# Antibody Fv designs against LsrG

The target was the autoinducer 2-degrading protein LsrG from Thalassoglobus.

Target sequence (residues cited without a prefix): MFIVTVNFKAKPDKIEEFREAILFQAKSSRDNEAGCQQFDVVISQDDPSRFFVYEIYDDAAAFEVHKNSPHSAITGERVPDLIEERDLQIWTKIDG

Starting Fv (heavy chain H: and light chain L:, each numbered sequentially): VH: QVQLVQSGAEVKKPGASVKLSCKASGFSFKYSYISWVRQAPGQGLEWMGEIDLGDGETNYAQKFQGRVTITADTSTSTAYMELSSLRSEDTAVYYCARRPGFKDRETNKTRGIGFSSWGQGTLVTVSS VL: DIQMTQSPSSLSASVGDKVTITCHASQGISFWLAWYQQKPGKAPKPLIYAASALQSGVPSRFSGGGSGADYTLTISSLQPEDFATYYCQQSDSEPFTFGQGTKVEIK

The two are predicted to dock like this:
Amino acid sequence: MFIVTVNFKAKPDKIEEFREAILFQAKSSRDNEAGCQQFDVVISQDDPSRFFVYEIYDDAAAFEVHKNSPHSAITGERVPDLIEERDLQIWTKIDG
Amino acid sequence: QVQLVQSGAEVKKPGASVKLSCKASGFSFKYSYISWVRQAPGQGLEWMGEIDLGDGETNYAQKFQGRVTITADTSTSTAYMELSSLRSEDTAVYYCARRPGFKDRETNKTRGIGFSSWGQGTLVTVSS
Amino acid sequence: DIQMTQSPSSLSASVGDKVTITCHASQGISFWLAWYQQKPGKAPKPLIYAASALQSGVPSRFSGGGSGADYTLTISSLQPEDFATYYCQQSDSEPFTFGQGTKVEIK
């Protein structure tokens, strides 16, 4: 399994717009990508501008399909102007 | 609102250099590129190169390698393009254009996001 | 470099017509394609990115499609303000090359 995590810090005046954009991405990936197993968006209990995204794909090829999808391009157009920080990490599942 | 405001028209002689400016506002610099695109009279669009505003990394079209230098000053929110050894065929309108995006962690590149905003253009005329 | 070829180079159409412009890349570009509208003396205006995503504020009569090396821009019902030159551009790999343009004129 191919696991992706993303930490975001939204701009204070863009939190609601960012929430809308990332929830659109999450729903689009779950609904339209056969290789997307899970796409969770959570917010920090302490800082409403901090979001954590947890994504599970079948393999690296499924993640490549995700990156090349129209809904990911829409997100890539919107999100850069809504955030202060982005940190994406890629993980390999080692159990199962 | 995203704005890209370019410096005024220039008249140059062959062999000279020109340095154009592009003052930017209304977008995140860290996750943006500024490209320079030119258009000769009656001709199409030609990409010259770009700068990653996040880390200052540049990439140039091979045709302009060695003659073009693209820089940015984040403190003034301004990108620059300098073209040296000017020839009459360098007469064109020069545009700056913004491309939003994140680098792909594996390739160190961004893909697929077009130029979302363009400057008004700067006419450079090269004549003796 | 990826060569971009538009067809036709020009066309004449009437208000209300459906217009289709094609763009052929010299290799597959995986839908990393943008469309721009340019009027005389003006900067290009973005219309479509990622082959089919409408830029904010662009009317829904504009649509894009295609895959691989072959892409289209469609205007479903041409309006007076749509008479312009249209350019495609690939952003799959640098240098980000443009098509030669398609001029859409009043018939």

All structures and changes in binding described here came from computation, not from measurement.

## Trial 1

Together, H:F27→K, H:Y31→R, H:F102→D and H:R105→H were expected to reduce affinity sharply relative to the starting design, which remained the incumbent. The variant could not be placed reliably. Originally, H:Y31 in CDR-H1 and H:F102 in CDR-H3 both lay against the target's P80, I83 and R86. Putting charges on this largely nonpolar patch was a plausible cause, although H:R105 had also supplied a hydrogen bond to the L88 backbone.

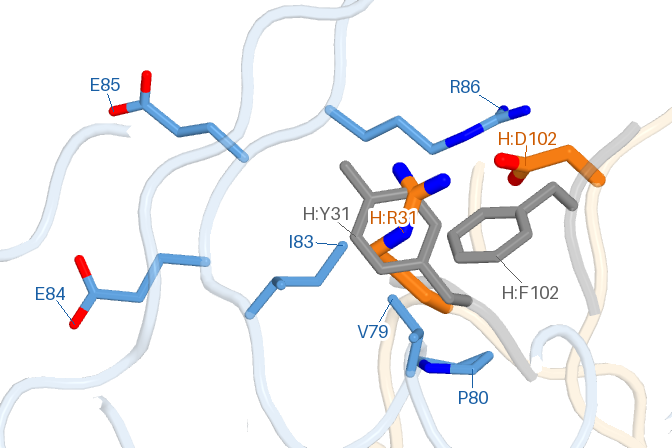
H:F102→D and H:Y31→R overlaid on the earlier pose near P80, I83 and R86, with old side chains gray, new ones orange and target residues blue. Throughout, dashed lines are the polar contacts of just the one model drawn; only those that persist from model to model count as bonds in the text.

## Trial 2

H:F102→L with H:E106→F was expected to enhance affinity, and the pair entered the incumbent. The leucine kept contact with V79, P80 and R86 but lost I83. Where H:E106 had only grazed I90, the phenylalanine covered L88 and I90, and its backbone hydrogen-bonded to K67. Meanwhile, H:D104 switched its salt bridge from K67 to R86. Covering the hydrophobic strand residues seemed the likelier source of the gain, though neither substitution was tested alone.

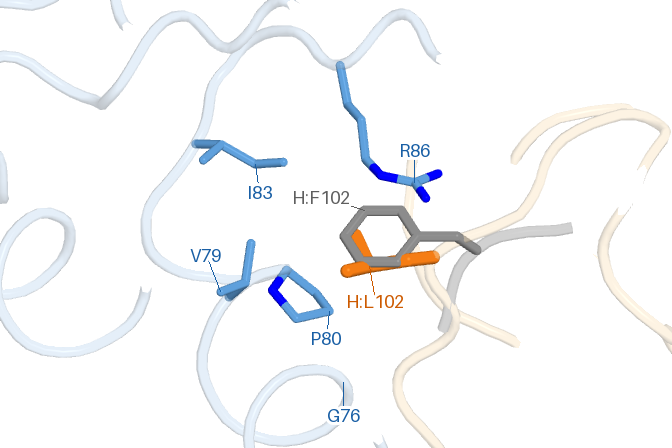
H:F102→L beside V79, P80, I83 and R86.

## Trial 3

H:Y31→P, H:L102→F and L:F31→T were expected to reduce affinity greatly and were discarded. No dependable binding mode emerged. Phenylalanine at H:102 had already fitted in the starting design, so suspicion fell on the lost aromatic rings: H:Y31 had covered P80 and I83, and L:F31 in CDR-L1 had covered N68, S69, P70 and A73. Proline may also have distorted CDR-H1.

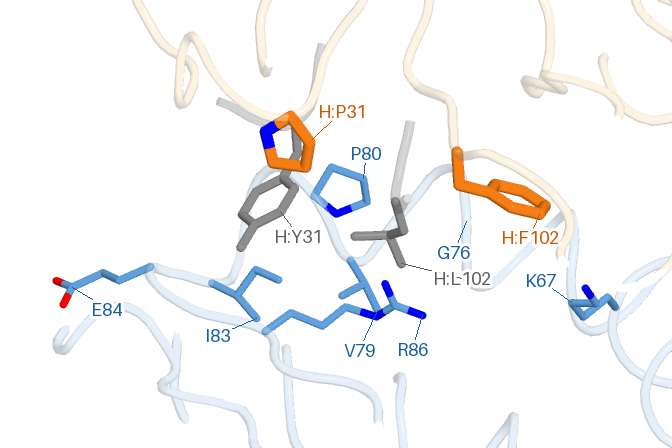
H:L102→F and H:Y31→P overlaid on the earlier pose near V79, P80, I83 and R86.

## Trial 4

A large reduction in affinity was expected from H:L102→V, L:F31→D and L:A50→G, so the incumbent stood. The shorter valine retained R86 but no longer reached V79 or P80. The aspartate made no lasting contact, leaving the surface around P70 uncovered, while L:50 in CDR-L2 stayed marginal to A73. The loss of nonpolar contact on both chains probably outweighed a regained salt bridge between H:R111 and E64.

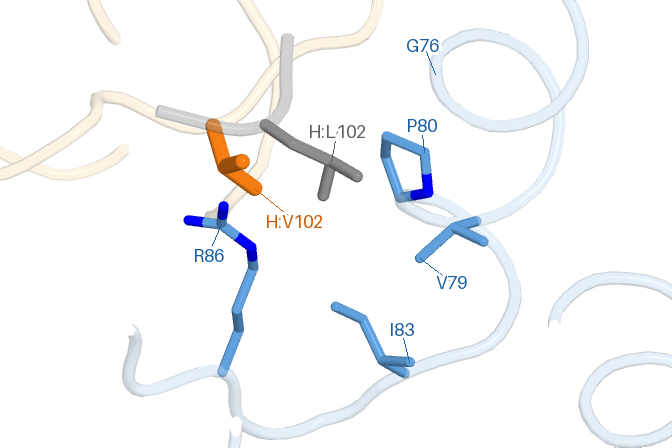
H:L102→V beside V79, P80 and R86.

## Trial 5

The combination of H:K30→R, H:Y31→F, L:F31→L and L:Y49→F was expected to enhance affinity and became the incumbent. H:F31 gave up the tyrosine's hydrogen bond to the R86 backbone but spread across P80 and the stretch from I83 to R86, suggesting that the ring mattered more than the hydroxyl. H:R30 remained peripheral. L:L31 kept S69 and P70, and the framework residue L:F49 preserved the contacts with I74 and E77. New hydrogen bonds also joined H:R105 to Q89 and L:W32 to N68, so no single substitution could be credited.

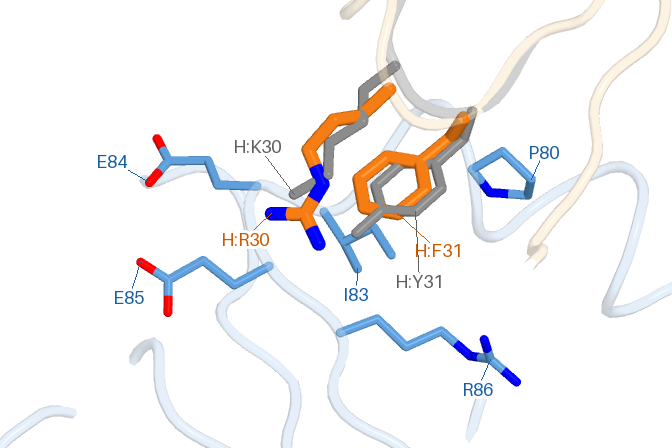
H:Y31→F and H:K30→R next to P80, I83, E84, E85 and R86.

## Trial 6

Although chemically modest, H:R98→K and H:L102→Y were expected to reduce affinity severely and were dropped. The complex was too uncertain to yield contacts. In the incumbent, H:R98 in CDR-H3 formed a salt bridge with D81, which the shorter lysine might not have reached. Tyrosine may also have forced a hydroxyl against the nonpolar V79 and P80.

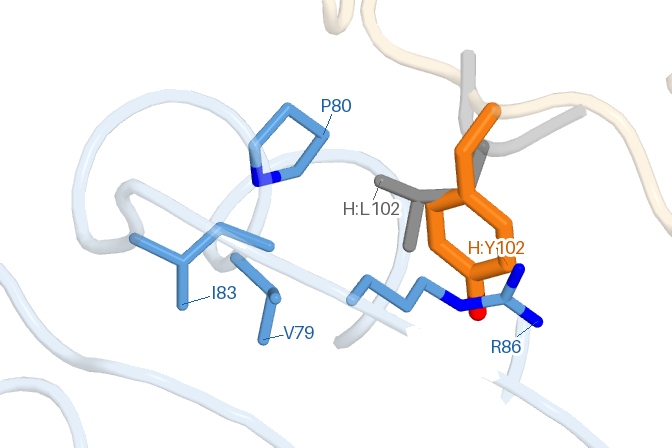
H:L102→Y near V79, P80, I83 and R86.

## Trial 7

H:F106→I and L:F49→R were expected to reduce affinity substantially, leaving the incumbent unchanged. The isoleucine kept I90 but exchanged L88 and Q89 for F2 and F63, and H:D104 moved from R86 back to K67. L:R49 gained a salt bridge to E77 while losing I74. The new ion pair apparently did not compensate for the contacts that the two rings had made.

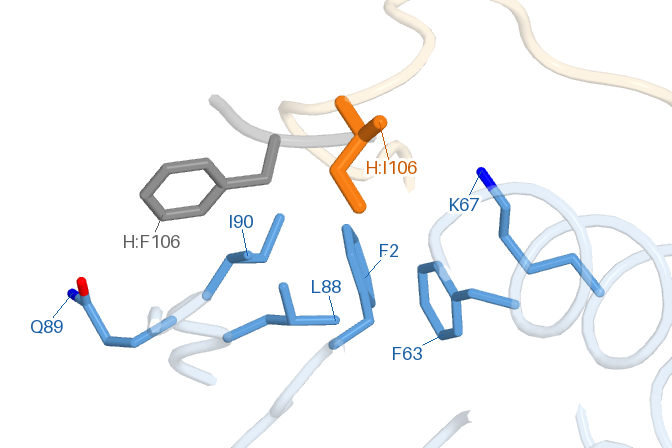
H:F106→I among F2, F63, L88, Q89 and I90.

## Trial 8

With H:L102→F and H:I113→P, affinity was expected to stay about the same, and the incumbent was retained. The phenylalanine reached I83 at the expense of V79. The proline, also in CDR-H3, held E77 but lost G76, and H:D104 again traded R86 for K67. Either both substitutions were nearly neutral or their effects cancelled.

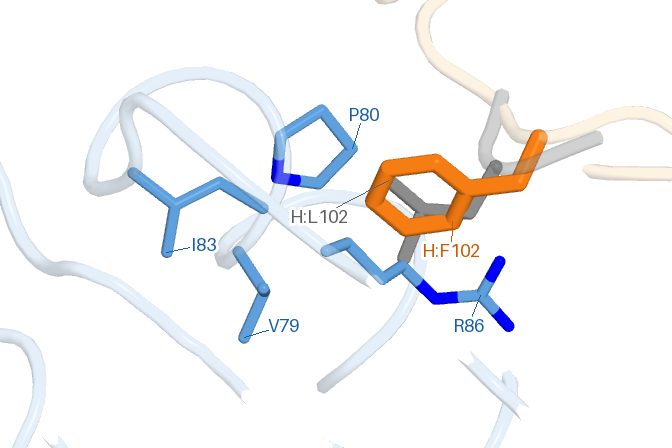
H:L102→F against P80, I83 and R86, with V79 nearby.

## Trial 9

The set H:F31→K, H:L102→N, H:F106→M and L:A50→R was expected to reduce affinity markedly and was not kept. Its position on the target was unresolved. Both hydrophobic side chains over P80 had become polar or charged, and the ring on L88 and I90 was gone. A bulky arginine beside A73 could have added crowding, but these effects could not be separated.

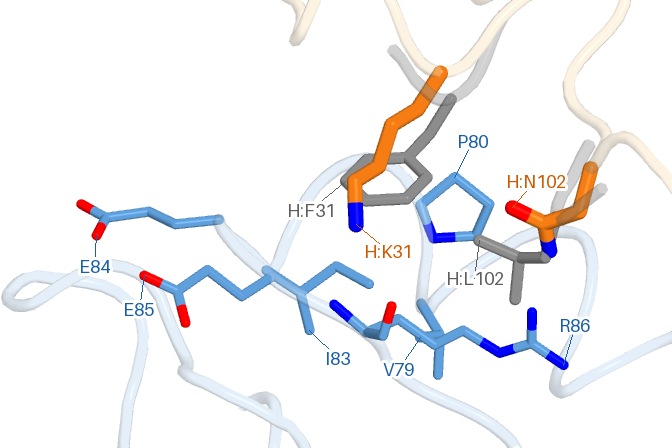
H:F31→K and H:L102→N overlaid on the earlier pose near V79, P80, I83 and R86.

## Trial 10

Affinity was expected to be greatly reduced by H:D104→L and L:L31→R, and neither was carried forward. H:D104 had formed a salt bridge with R86 and rested against L88, whereas leucine only brushed R86. L:R31 lost S69 and kept just a faint contact with P70. Each substitution appeared to mismatch its site, one removing a complementary charge and the other placing a charge by a proline ring.

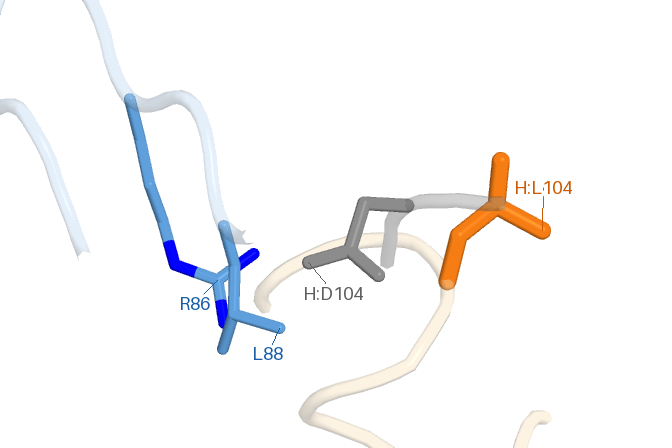
H:D104→L near R86 and L88.

## Trial 11

H:F27→E, H:R98→Y, H:L102→R and L:L31→N were expected to reduce affinity steeply, and the incumbent held. No trustworthy complex was obtained. The set removed the positive partner of D81, put an acid near that same aspartate and introduced an arginine beside R86, so charge repulsion was a reasonable suspect. It also replaced the leucine on P70 with a polar side chain.

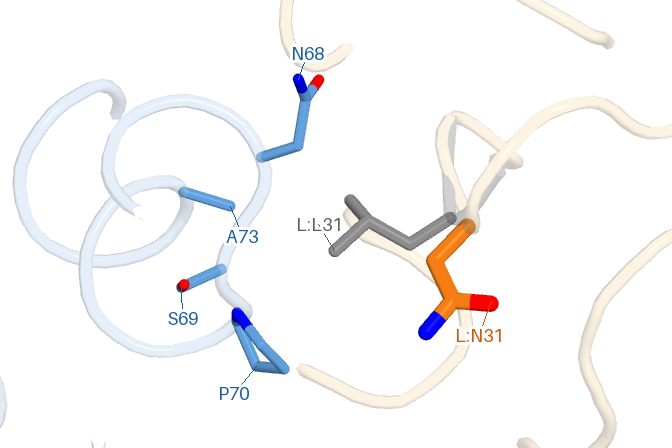
L:L31→N overlaid on the earlier pose near N68, S69, P70 and A73.

## Trial 12

Within CDR-H3, H:G101→K, H:R105→L, H:F106→M and H:I113→L were expected to reduce affinity heavily and were set aside. The modelled placement was again unreliable. H:G101 had sat just off P80, where a lysine might have crowded the interface or altered the loop. The hydrogen bond from H:R105 to Q89 and the H:F106 ring were removed too, leaving the cause open.

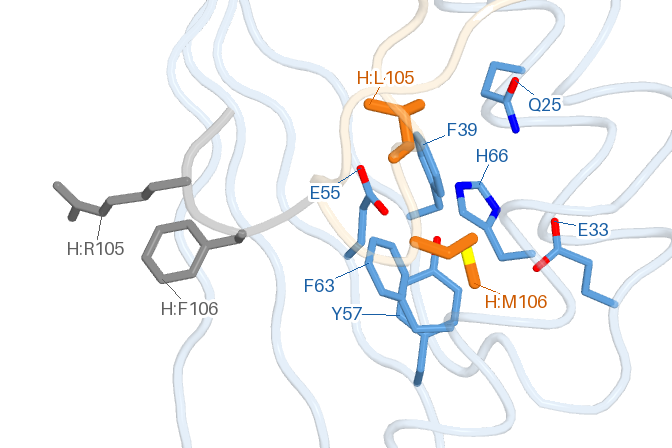
H:F106→M and H:R105→L overlaid on the earlier pose, with target residues including F39, E55, Y57 and F63.

## Trial 13

H:P100→K, H:L102→F and H:K109→D, all in CDR-H3, were expected to enhance affinity, and all passed into the incumbent. H:K100 preserved the proline's contacts with E77 and P80 while adding salt bridges to E77 and D81 and a hydrogen bond to the E77 backbone. Lysine suited this acidic helix face, offering a nonpolar stem and a charged tip. H:F102 added I83 to the leucine's contacts, and H:109 stayed clear of the target. Since trial 8 had shown no net gain with H:F102, the lysine was the most plausible contributor, though it was not isolated.

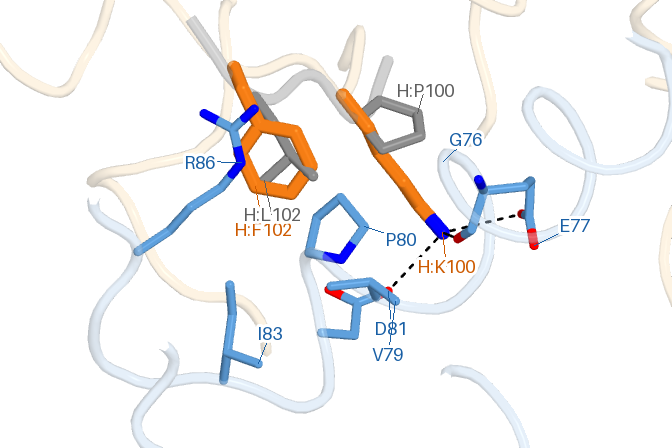
H:L102→F and H:P100→K along E77, V79, P80, D81, I83 and R86.

## Trial 14

A pronounced reduction in affinity was expected for H:F102→D, H:R105→Y, L:S30→R and L:W32→T, so none was adopted. The binder shifted on the target. H:D102 formed a salt bridge with R86 but abandoned V79, P80 and I83. L:T32 lost the tryptophan's hydrogen bond to N68 and its contact with A73, and L:R30 found no partner. H:Y105 reached V6, F8 and L88 and hydrogen-bonded to E55, which apparently failed to offset the missing aromatic contacts.

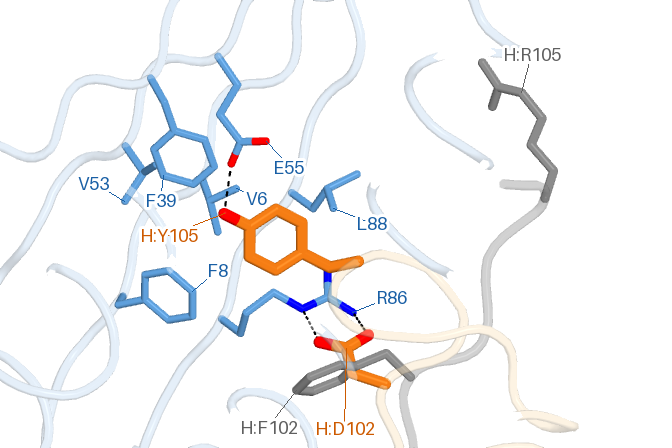
H:R105→Y and H:F102→D near V6, F8, E55, R86 and L88, with the old binder overlaid on the new pose.

## Trial 15

H:N108→G, H:R111→Y and L:F49→Y were expected to reduce affinity strongly, and the incumbent remained. H:108 made no stable contact in either form. H:Y111 exchanged the arginine's salt bridge with E64 for a hydrogen bond to N68 and contact with A73, while L:Y49 kept only I74. The pose moved, separating H:D104 from R86 and H:F106 from L88. Tyrosine at L:49 had been accommodated earlier, which pointed toward the CDR-H3 substitutions, particularly the lost charge.

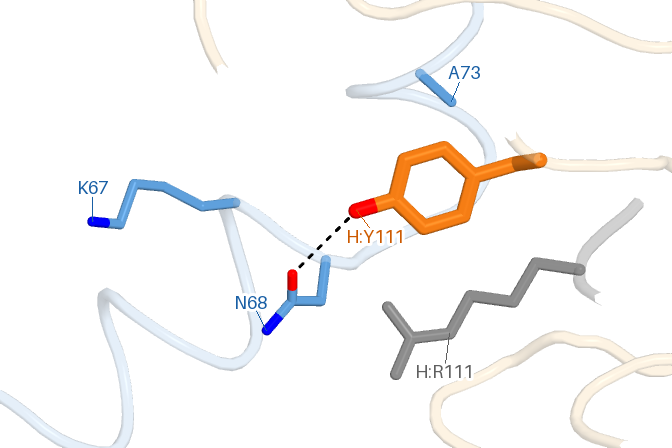
H:R111→Y near K67, N68 and A73, with the old binder overlaid on the new pose.

## Trial 16

The pair H:I113→F and L:L31→N was expected to reduce affinity and was not retained. The larger H:F113 left E77 for A73 and G76, and may have displaced L:W32, which lost its contact with A73. L:N31 made none of the leucine's contacts with N68 and P70, consistent with a preference for a hydrophobic residue there.

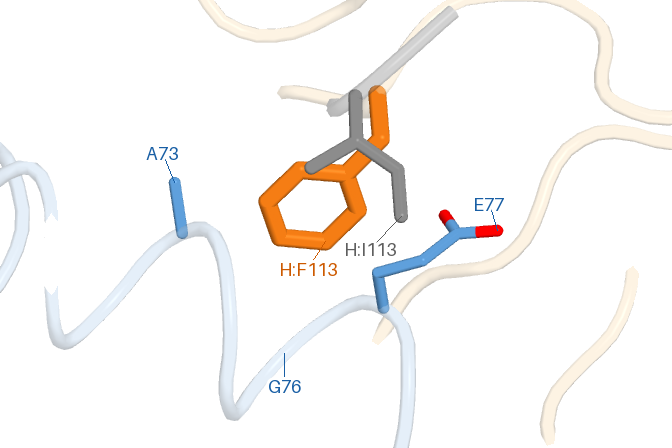
H:I113→F beside A73, G76 and E77.

## Trial 17

H:R98→H, H:K100→H, L:S30→A and L:L31→N were expected to reduce affinity by a wide margin and were rejected. H:H98 lost touch with D81. H:H100 kept contact with E77 and P80 and hydrogen-bonded to D81 and the E77 backbone, but formed no salt bridges. Histidine, being mostly neutral, probably left the acidic helix without enough countercharge. L:30 stayed marginal, and L:N31 only skimmed P70.

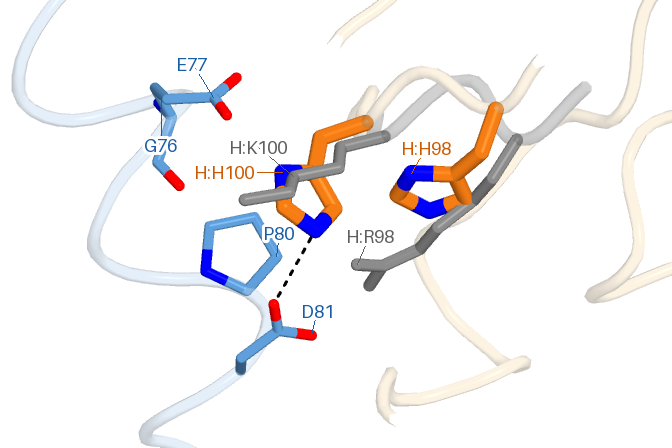
H:K100→H and H:R98→H facing E77, P80 and D81.

## Trial 18

H:F27→W, H:R98→K and H:F106→Y were expected to reduce affinity, so the incumbent was kept. H:K98 failed to hold D81 despite its positive charge, suggesting that arginine's reach and geometry mattered. H:Y106 retained I90 but moved from L88 to Q89, and H:W27 lost the phenylalanine's slight contact with D81. The hydrogen bond from H:S28 to K11 also disappeared.

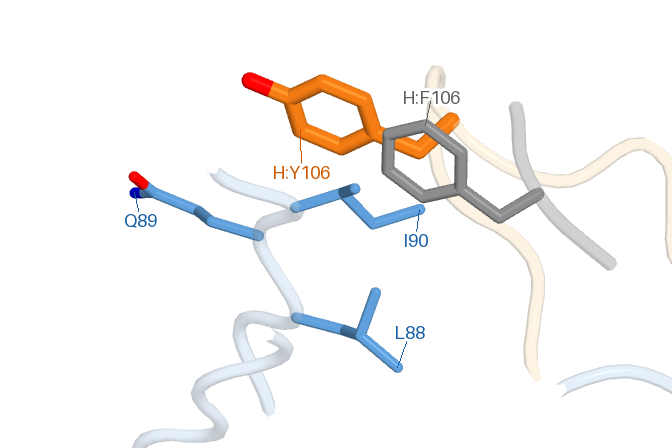
H:F106→Y beside L88, Q89 and I90.

## The resulting design

The best design came from trial 13 and was expected to enhance affinity greatly over the start, with a confidently modelled interface. It carried H:K30→R, H:Y31→F, H:P100→K, H:E106→F, H:K109→D, L:F31→L and L:Y49→F, while H:102 had returned to phenylalanine.

Final sequence: VH: QVQLVQSGAEVKKPGASVKLSCKASGFSFRFSYISWVRQAPGQGLEWMGEIDLGDGETNYAQKFQGRVTITADTSTSTAYMELSSLRSEDTAVYYCARRKGFKDRFTNDTRGIGFSSWGQGTLVTVSS VL: DIQMTQSPSSLSASVGDKVTITCHASQGISLWLAWYQQKPGKAPKPLIFAASALQSGVPSRFSGGGSGADYTLTISSLQPEDFATYYCQQSDSEPFTFGQGTKVEIK

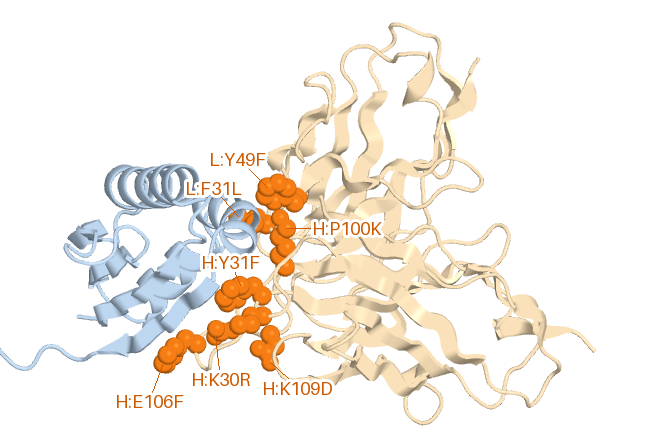
The whole final complex, with the target pale blue, the binder pale orange and side chains that differ from the start as orange spheres.

## What the predictions favored

Because substitutions were always made in groups, the preferences at individual positions remained inferences. The predictions favored hydrophobic cover over the target's V79, P80, I83 and R86, supplied by an aromatic ring at H:31 and phenylalanine or leucine at H:102. L88 and I90 were best served by phenylalanine at H:106.

Around these patches, the favored charges complemented the target: arginine at H:98 for D81, lysine at H:100 for E77 and D81, aspartate at H:104 for R86, and arginine at H:111 for E64. The light chain did best with leucine or phenylalanine at L:31 on P70, tryptophan at L:32 on N68 and A73, and an aromatic ring at L:49 on I74 and E77.

The predictions argued against small, polar or charged residues at H:31, H:102 and L:31, and against replacing H:R98, even with lysine. Variants that gained a salt bridge by giving up a well-seated ring fared poorly. The favored way to add charge was that of H:K100, which kept the existing nonpolar contacts while reaching the acidic residues beside them.